The target is an AtuA-like ferredoxin-fold domain-containing protein from bacteria.

Target sequence: MKIKLIDIAHGRSGDKGDAANVGIIAYDDAGYDIIKKHLTTERVKEHFKGICFGIIERYELPNLRALNFILNNTLGGGGTVSLKHDAQGKTLAAALLRMEIEV

Starting nanobody, numbered sequentially along the chain: EVQLVESGGGLVQPGGSLRLSCAASGFTFLKYEMAWYRQAPGKGRELVAGIFNFGGTLYADSVKGRFTISRDNAKNTLYLQMNSLRPEDTAVYYCAAERYYRGGSGAGVHWGQGTLVTVSS

Predicted structure:
Amino acid sequence: MKIKLIDIAHGRSGDKGDAANVGIIAYDDAGYDIIKKHLTTERVKEHFKGICFGIIERYELPNLRALNFILNNTLGGGGTVSLKHDAQGKTLAAALLRMEIEV
Amino acid sequence: EVQLVESGGGLVQPGGSLRLSCAASGFTFLKYEMAWYRQAPGKGRELVAGIFNFGGTLYADSVKGRFTISRDNAKNTLYLQMNSLRPEDTAVYYCAAERYYRGGSGAGVHWGQGTLVTVSS
């Protein structure tokens, strides 16, 4: 059975320098158990293939029912953050939330 | 030694405003997710608002539109602006700092001592 991540969680994203952060916050404990088990750095790396060129770090925040991902080397070189991707209404959090999870 | 010290609590009438502060020391503040929790008498602690290290925020439904969480990484300080206060907001408010390392090992949550907010006619 496949579910969409957006059905069990919401997200926030931001960036600084060459890294981006994506926070995924489950709506309840059941959703958190699902994202903790299935939303791995490997799955996130494949989802952002061609966008994220560095190591993906994942931090678990059980009291917030959230995961925080650091996507290193994601927003390109030069140190200046391009906001075109985010300004077009396609944030990294929104992009990740379209992932389907086999449960 | 991790320390979180809350201030700014007090007695306020319904509809009033308060601003809570949490001074942090003993860790690399800008790398931590921060949150405000509250505990009413005889109840468990509940999340009020959280803020990721990159600035993204989340709020309990009961405070959305009335409370604003923010952080000043240069001053190692977490804030909670509370507007349109109601009697049901009466609680001890706690500052919390949380970050688990990838791979599942975590340091847990660091808590402050709390600051009392009383909203009463």
């Amino acid at each position: 059975m496949k579910i969409k991540l957006i059905d069990i969680a919401h997200g926030r994203s931001g960036d600084k320098g060459d890294a981006a952060n994506v926070g995924i916050i489950a709506y309840d404990d059941a959703g958190y158990d699902i994202i903790k088990k299935h939303l791995t750095t490997e799955r996130v790396k494949e989802h952002f293939k061609g966008i994220c060129f560095g190591i993906i770090e994942r931090y678990e925040l059980p009291n917030l029912r959230a995961l925080n991902f650091i996507l290193n080397n994601t927003l390109g070189g030069g140190g200046t953050v391009s906001l075109k991707h985010d300004a077009q209404g396609k944030t990294l959090a929104a992009a990740l939330l379209r992932m389907e999870i086999e449960v | 030694e991790v320390q979180l010290v809350e201030s700014g609590g007090g007695l306020v009438q319904p509809g009033g405003s308060l601003r809570l502060s949490c001074a942090a020391s003993g860790f690399t503040f800008l790398k931590y997710e921060m949150a405000w929790y509250r505990q009413a008498p005889g109840k468990g602690r509940e999340l009020v608002a959280g803020i990721f290290n990159f600035g993204g925020t989340l709020y309990a439904d009961s405070v959305k539109g009335r409370f604003t969480i923010s952080r000043d990484n240069a001053k190692n300080t977490l804030y909670l602006q509370m507007n349109s206060l109601r009697p049901e907001d009466t609680a001890v408010y706690y500052c919390a700092a949380e970050r688990y390392y990838r791979g599942g090992s975590g340091a847990g949550v660091h808590w402050g001592q709390g600051t009392l907010v009383t909203v009463s006619s």

All structures and binding outcomes here are computed, and none is measured.

## Mutant 1: F52Y

Problem: Say whether F52Y raises the starting nanobody's predicted binding.

Solution: It doesn't; it lowers predicted binding. In CDR2, Phe52 rests against target Gly23, Ile25, Leu61, Ala66 and Asn68. This largely nonpolar patch may not accommodate an added hydroxyl, though the mutant cannot be placed reliably. The starting design remains the reference.

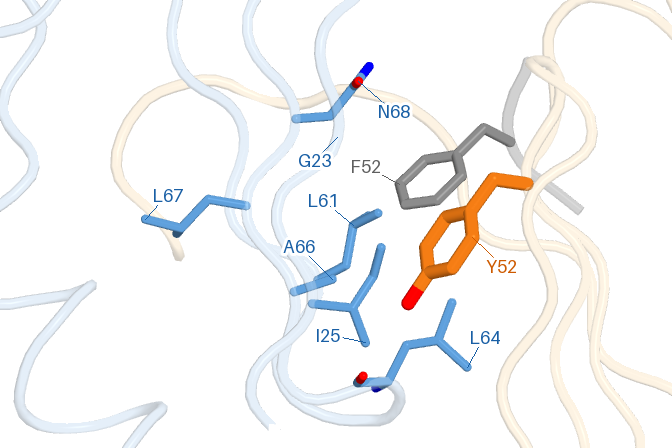
F52Y, with the old side chain gray, the new one orange and target residues, including Ile25, Leu61 and Ala66, blue. Only one of the repeated predictions is pictured each time, with dashes for its possible hydrogen bonds; only those that persist from model to model count as bonds in the text.

## Mutant 2: G104N

Problem: Is G104N tolerated without loss of predicted affinity?

Solution: Yes, predicted affinity is about unchanged. Gly104 in CDR3 only grazes target Glu60, and asparagine finds no lasting partner, suggesting that this position contributes little. Binder Phe54 gains contact with target Asn68, but the reference stays the same.

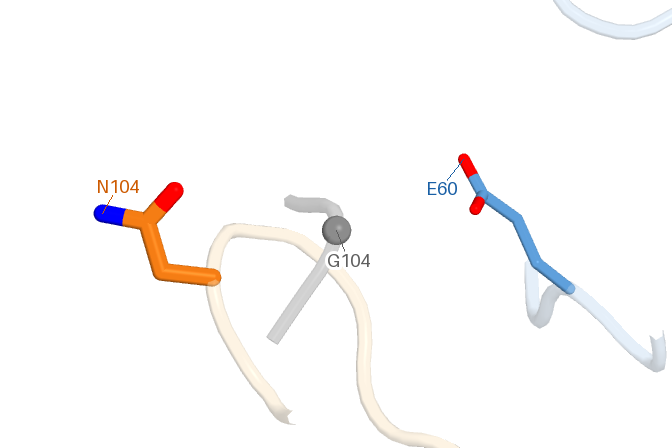
G104N beside target Glu60.

## Mutant 3: Y100K

Problem: Imagine a binder that differs from the reference only by Y100K. How would its affinity compare?

Solution: Its predicted affinity is lower, so the mutation is dropped. Tyr100 in CDR3 lies against target Glu60 and Pro62. Lysine might seem a natural partner for the glutamate, but the mutant has no dependable pose, leaving the cause unclear.

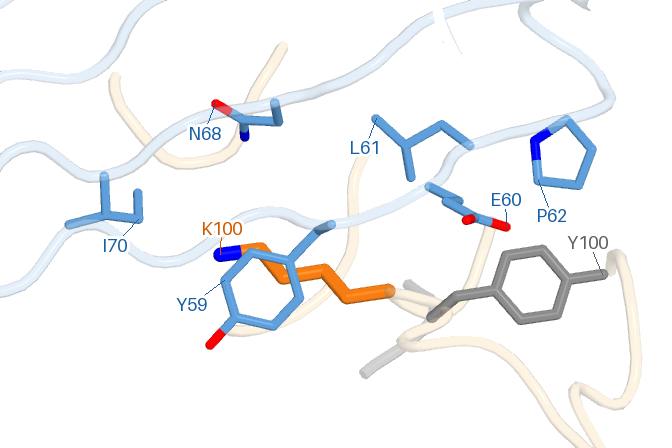
Y100K near target Glu60 and Pro62.

## Mutant 4: E33T

Problem: What's the likely effect of E33T?

Solution: A gain in binding is predicted, and this mutant becomes the reference. Glu33 in CDR1 contacts target Leu61 and hydrogen-bonds to target Asn68. Threonine gives up that bond and touches both Leu61 and Leu64. A small, uncharged side chain plausibly suits these target leucines better than a carboxylate.

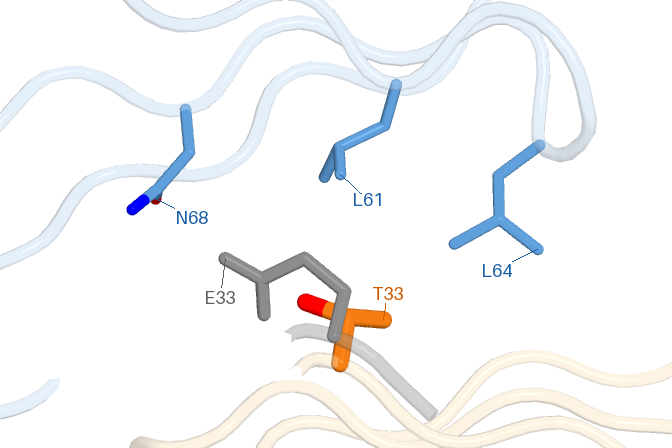
E33T with target Leu61, Leu64 and Asn68.

## Mutant 5: F54R and G103A

Problem: How does the F54R and G103A mutant fare against the reference?

Solution: It is predicted to fare far worse and is discarded. Phe54 in CDR2 packs against target Arg12, Ser13 and Asn21, while Gly103 in CDR3 skims target Glu60. The mutant's contacts are uncertain. Placing a positive charge near Arg12 could be costly, but the two mutations' effects cannot be separated.

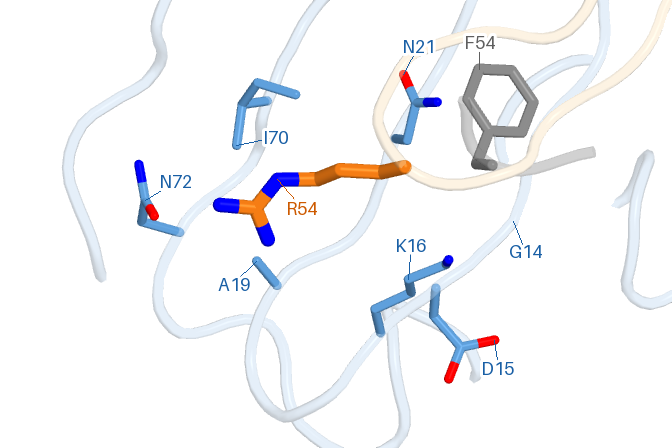
F54R near target Asp15, Lys16 and Asn21.

## Mutant 6: F54Y and T57Q

Problem: Say whether F54Y together with T57Q raises predicted binding.

Solution: It doesn't; predicted binding falls, and neither is kept. In the reference's CDR2, Phe54 leans on target Arg12 and the Thr57 backbone hydrogen-bonds to that same residue. Larger side chains may crowd this spot, but no reliable pose shows how, and either mutation could be responsible.

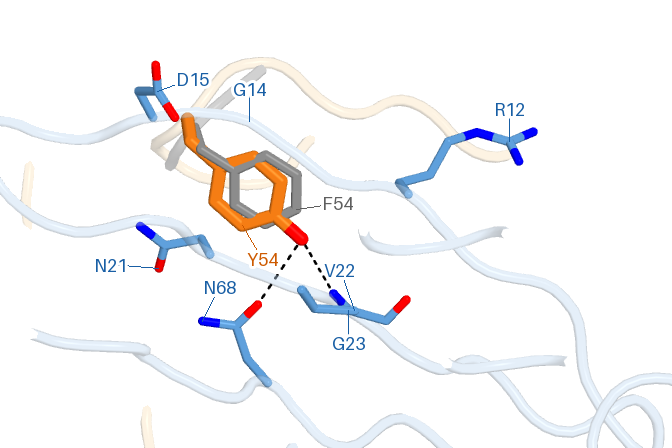
F54Y near target Arg12, Asn21 and Gly23.

## Mutant 7: Y100G

Problem: Is Y100G tolerated without loss of predicted affinity?

Solution: Yes, and predicted affinity even improves, so Y100G joins E33T in the reference. With Thr33 present, Tyr100 only brushes target Tyr59 and Leu61, and glycine's contacts are similarly faint. Elsewhere in CDR3, Arg102 gains a salt bridge to target Glu57, and Val109 replaces Glu98 in packing against target Asn63. Glycine's flexibility, which lysine lacks, may let the loop settle better.

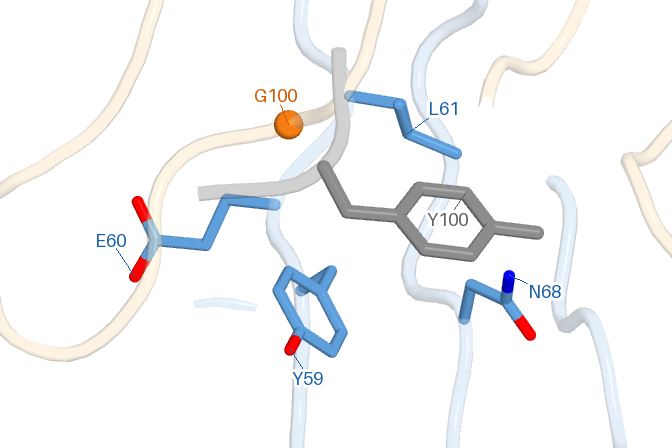
Y100G beside target Tyr59, Glu60 and Leu61.

## Mutant 8: N53D and F54V

Problem: Imagine the reference with only N53D and F54V added. How would its affinity compare?

Solution: Modelled affinity is far lower, and the reference stands. In CDR2, Asn53 hydrogen-bonds to target Asn68, and Phe54 covers target Arg12, Ser13 and Asn21. Aspartate lacks the amide's hydrogen-bond donor and valine lacks the ring's reach. Either could matter, and the new contacts cannot be assigned with confidence.

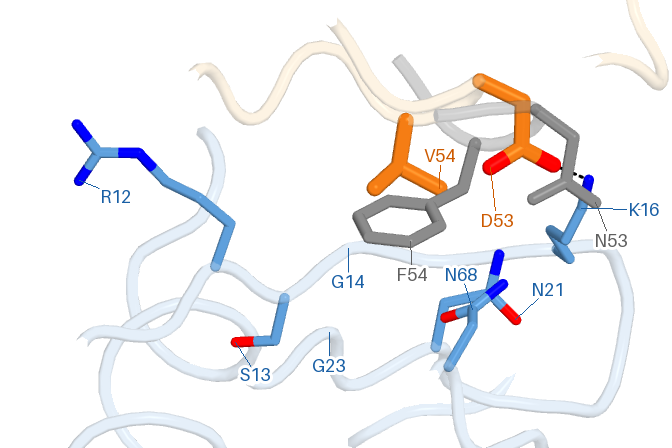
N53D and F54V near target Arg12, Asn21 and Asn68.

## Mutant 9: T57F

Problem: What's the likely effect of T57F?

Solution: A loss in binding is expected, so Thr57 stays. Phenylalanine loses the backbone hydrogen bond to target Arg12 and makes no stable contact. Binder Phe52 and Phe54 gain some packing, but Thr33, Tyr37 and Phe52 lose contacts with target Leu61, Asn63 and Gly23, respectively. The bulky ring may shift how the nanobody sits.

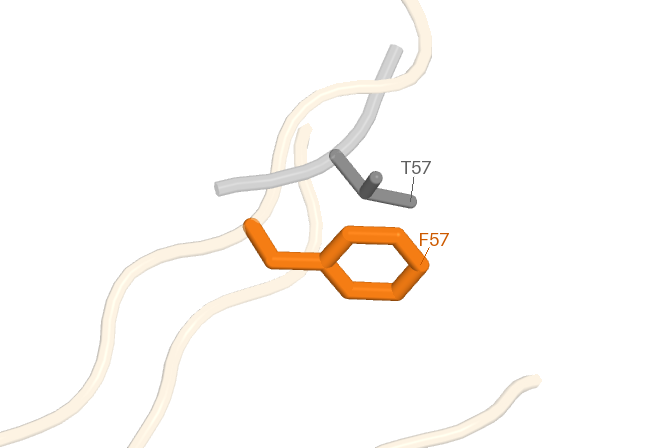
T57F, with no target residue close enough to draw.

## Mutant 10: L30S and R102H

Problem: Briefly, how does the L30S and R102H mutant fare against the reference?

Solution: It is predicted to fare better, and both mutations carry forward. In CDR3, His102 retains packing against target Glu57 and Tyr59. It trades arginine's salt bridge to Glu57 and hydrogen bond to Tyr59 for a hydrogen bond to the target's Arg58 backbone. Position 30 in CDR1 scarcely reaches target Lys16 before or after, and binder Thr33 loses target Leu64. The contacts point toward His102, but neither mutation is tested alone.

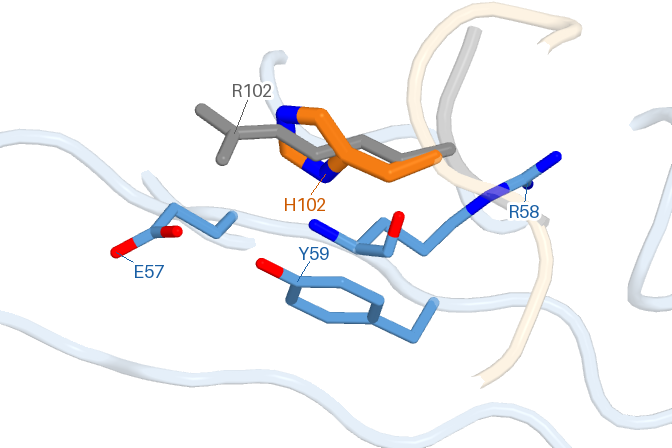
R102H with target Glu57, Arg58 and Tyr59.

## Mutant 11: T57H

Problem: Say whether T57H raises predicted binding.

Solution: It doesn't; predicted binding drops, and threonine is retained. The backbone hydrogen bond to target Arg12 survives, so the contacts do not explain the loss. As with T57F, a ring may support the shape of CDR2 less well than compact threonine.

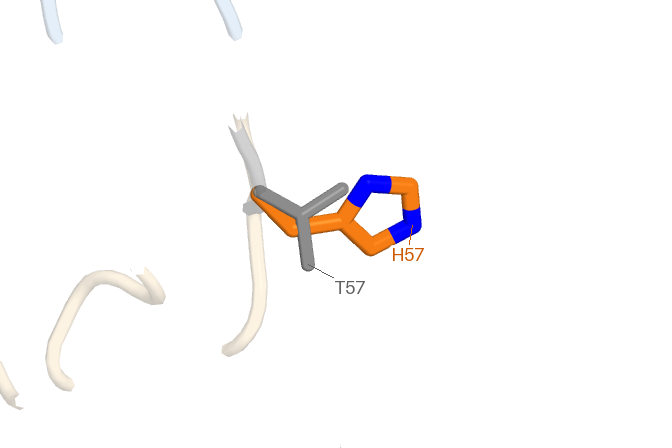
T57H, with no target residue within drawing range.

## Mutant 12: F54K and V109T

Problem: Are F54K and V109T together tolerated without loss of predicted affinity?

Solution: No, predicted affinity falls sharply, and both are dropped. Binder Phe54 spans target Arg12, Ser13, Asn21, Val22 and Gly23. Lysine instead lies along target Gly14, Lys16 and Asn21, hydrogen-bonding to the Lys16 backbone. In CDR3, Thr109 swaps packing against target Asn63 for a hydrogen bond. The new bonds apparently cannot replace the lost packing, though each mutation's share is unknown.

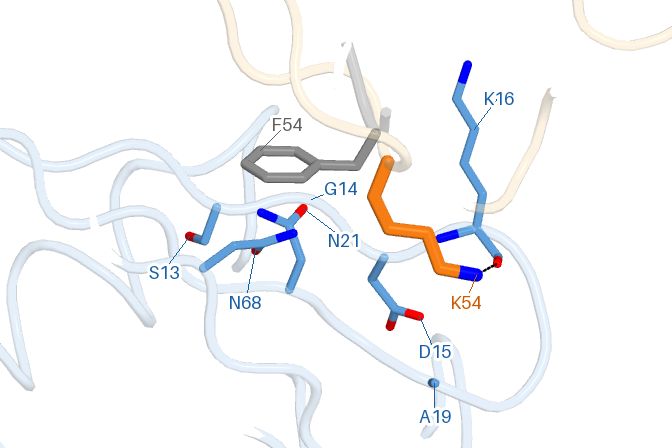
F54K near target Gly14, Lys16 and Asn21.

## Mutant 13: F52Q and H102M

Problem: Imagine changing the reference only by F52Q and H102M. How would its affinity compare?

Solution: Computed affinity is much lower, so the reference holds. Glutamine puts a polar amide where Phe52 meets target Ile25, Leu61 and Ala66. Methionine cannot reproduce histidine's side-chain hydrogen bond to the target's Arg58 backbone. Both may hurt, but there is no trustworthy pose to check.

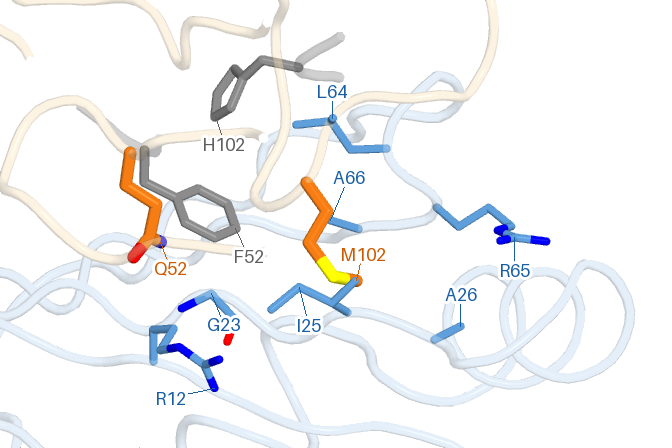
The F52Q and H102M mutant laid onto the earlier design's pose, near target Gly23, Ile25 and Ala66.

## Mutant 14: G56D

Problem: What's the likely effect of G56D?

Solution: A large loss in binding is predicted, so glycine stays. Gly56 makes only glancing contact with target Arg12, and the mutant's placement is uncertain. Although aspartate could in principle pair with that arginine, CDR2 may need glycine's small size or backbone freedom here.

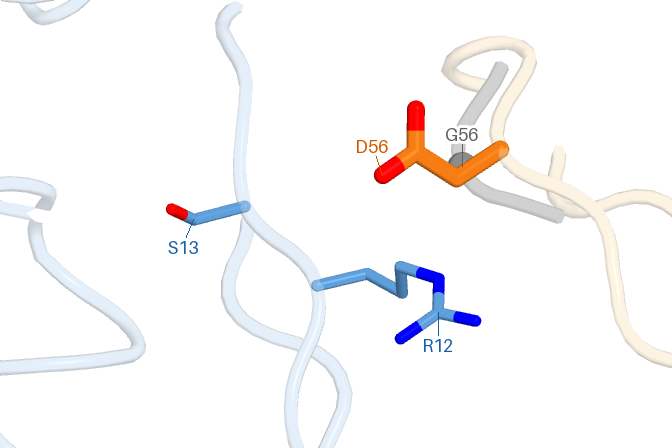
G56D beside target Arg12 and Ser13.

## Mutant 15: F54N

Problem: How does F54N fare against the reference?

Solution: It fares far worse in the prediction and is set aside. Of Phe54's target partners, asparagine keeps only Asn21, and binder Thr57 loses its backbone bond to target Arg12. This single mutation isolates position 54, suggesting that the broad ring both covers the target's strands and steadies CDR2.

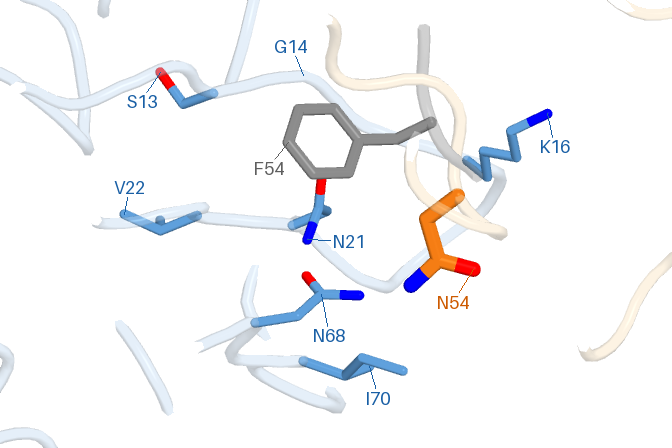
F54N near target Ser13, Asn21 and Val22.

## Mutant 16: T33I

Problem: Say whether T33I raises predicted binding.

Solution: It doesn't; predicted binding weakens, and Thr33 remains. Isoleucine keeps target Leu61 and adds Leu64, but binder Phe52 loses its packing against target Leu61 and Ala66. The larger side chain may gain its own contact by nudging a more valuable neighbor aside.

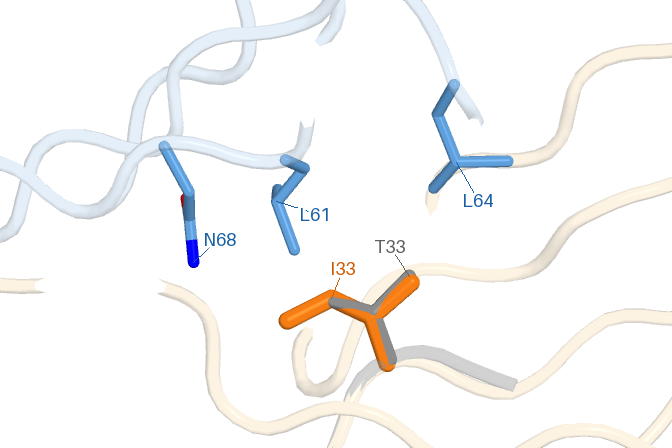
T33I with target Leu61, Leu64 and Asn68.

## What this target wants

The best design carries L30S, E33T, Y100G and R102H. It is predicted to bind far better than the start, with moderate confidence in its modelled interface.

Final sequence: EVQLVESGGGLVQPGGSLRLSCAASGFTFSKYTMAWYRQAPGKGRELVAGIFNFGGTLYADSVKGRFTISRDNAKNTLYLQMNSLRPEDTAVYYCAAERGYHGGSGAGVHWGQGTLVTVSS

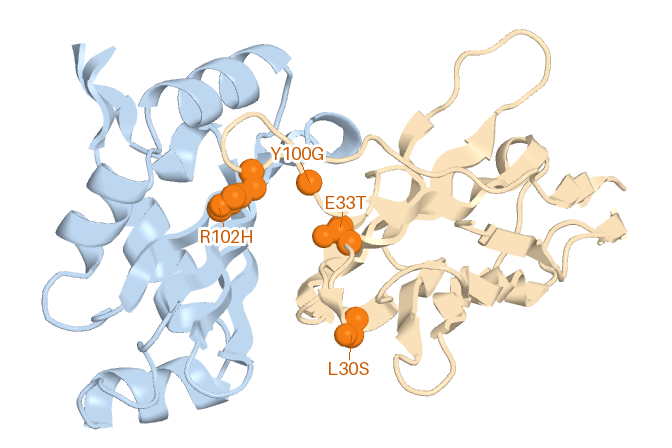
The final complex, with the target pale blue, the binder pale orange and side chains that differ from the start as orange spheres.

The predictions favor an interface built on two CDR2 phenylalanines: Phe52 on the target's nonpolar Ile25, Leu61 and Ala66, and Phe54 across the target's strands around Arg12 and Asn21. Beside them, Asn53 and the Thr57 backbone hydrogen-bond to target Asn68 and Arg12. Binder Tyr37, Leu47 and Leu58, never varied, meet target Asn63, Leu64 and Ile25, respectively.

Around this core, the predictions prefer compact residues: threonine at binder positions 33 and 57, and glycine at 56 and 100. CDR3 follows the target from Glu57 to Asn63, with His102, favored together with Ser30, bonding to its backbone. They argue against polar or charged replacements for either phenylalanine, extra bulk at 33 or 57, aspartate at 56 and lysine at 100.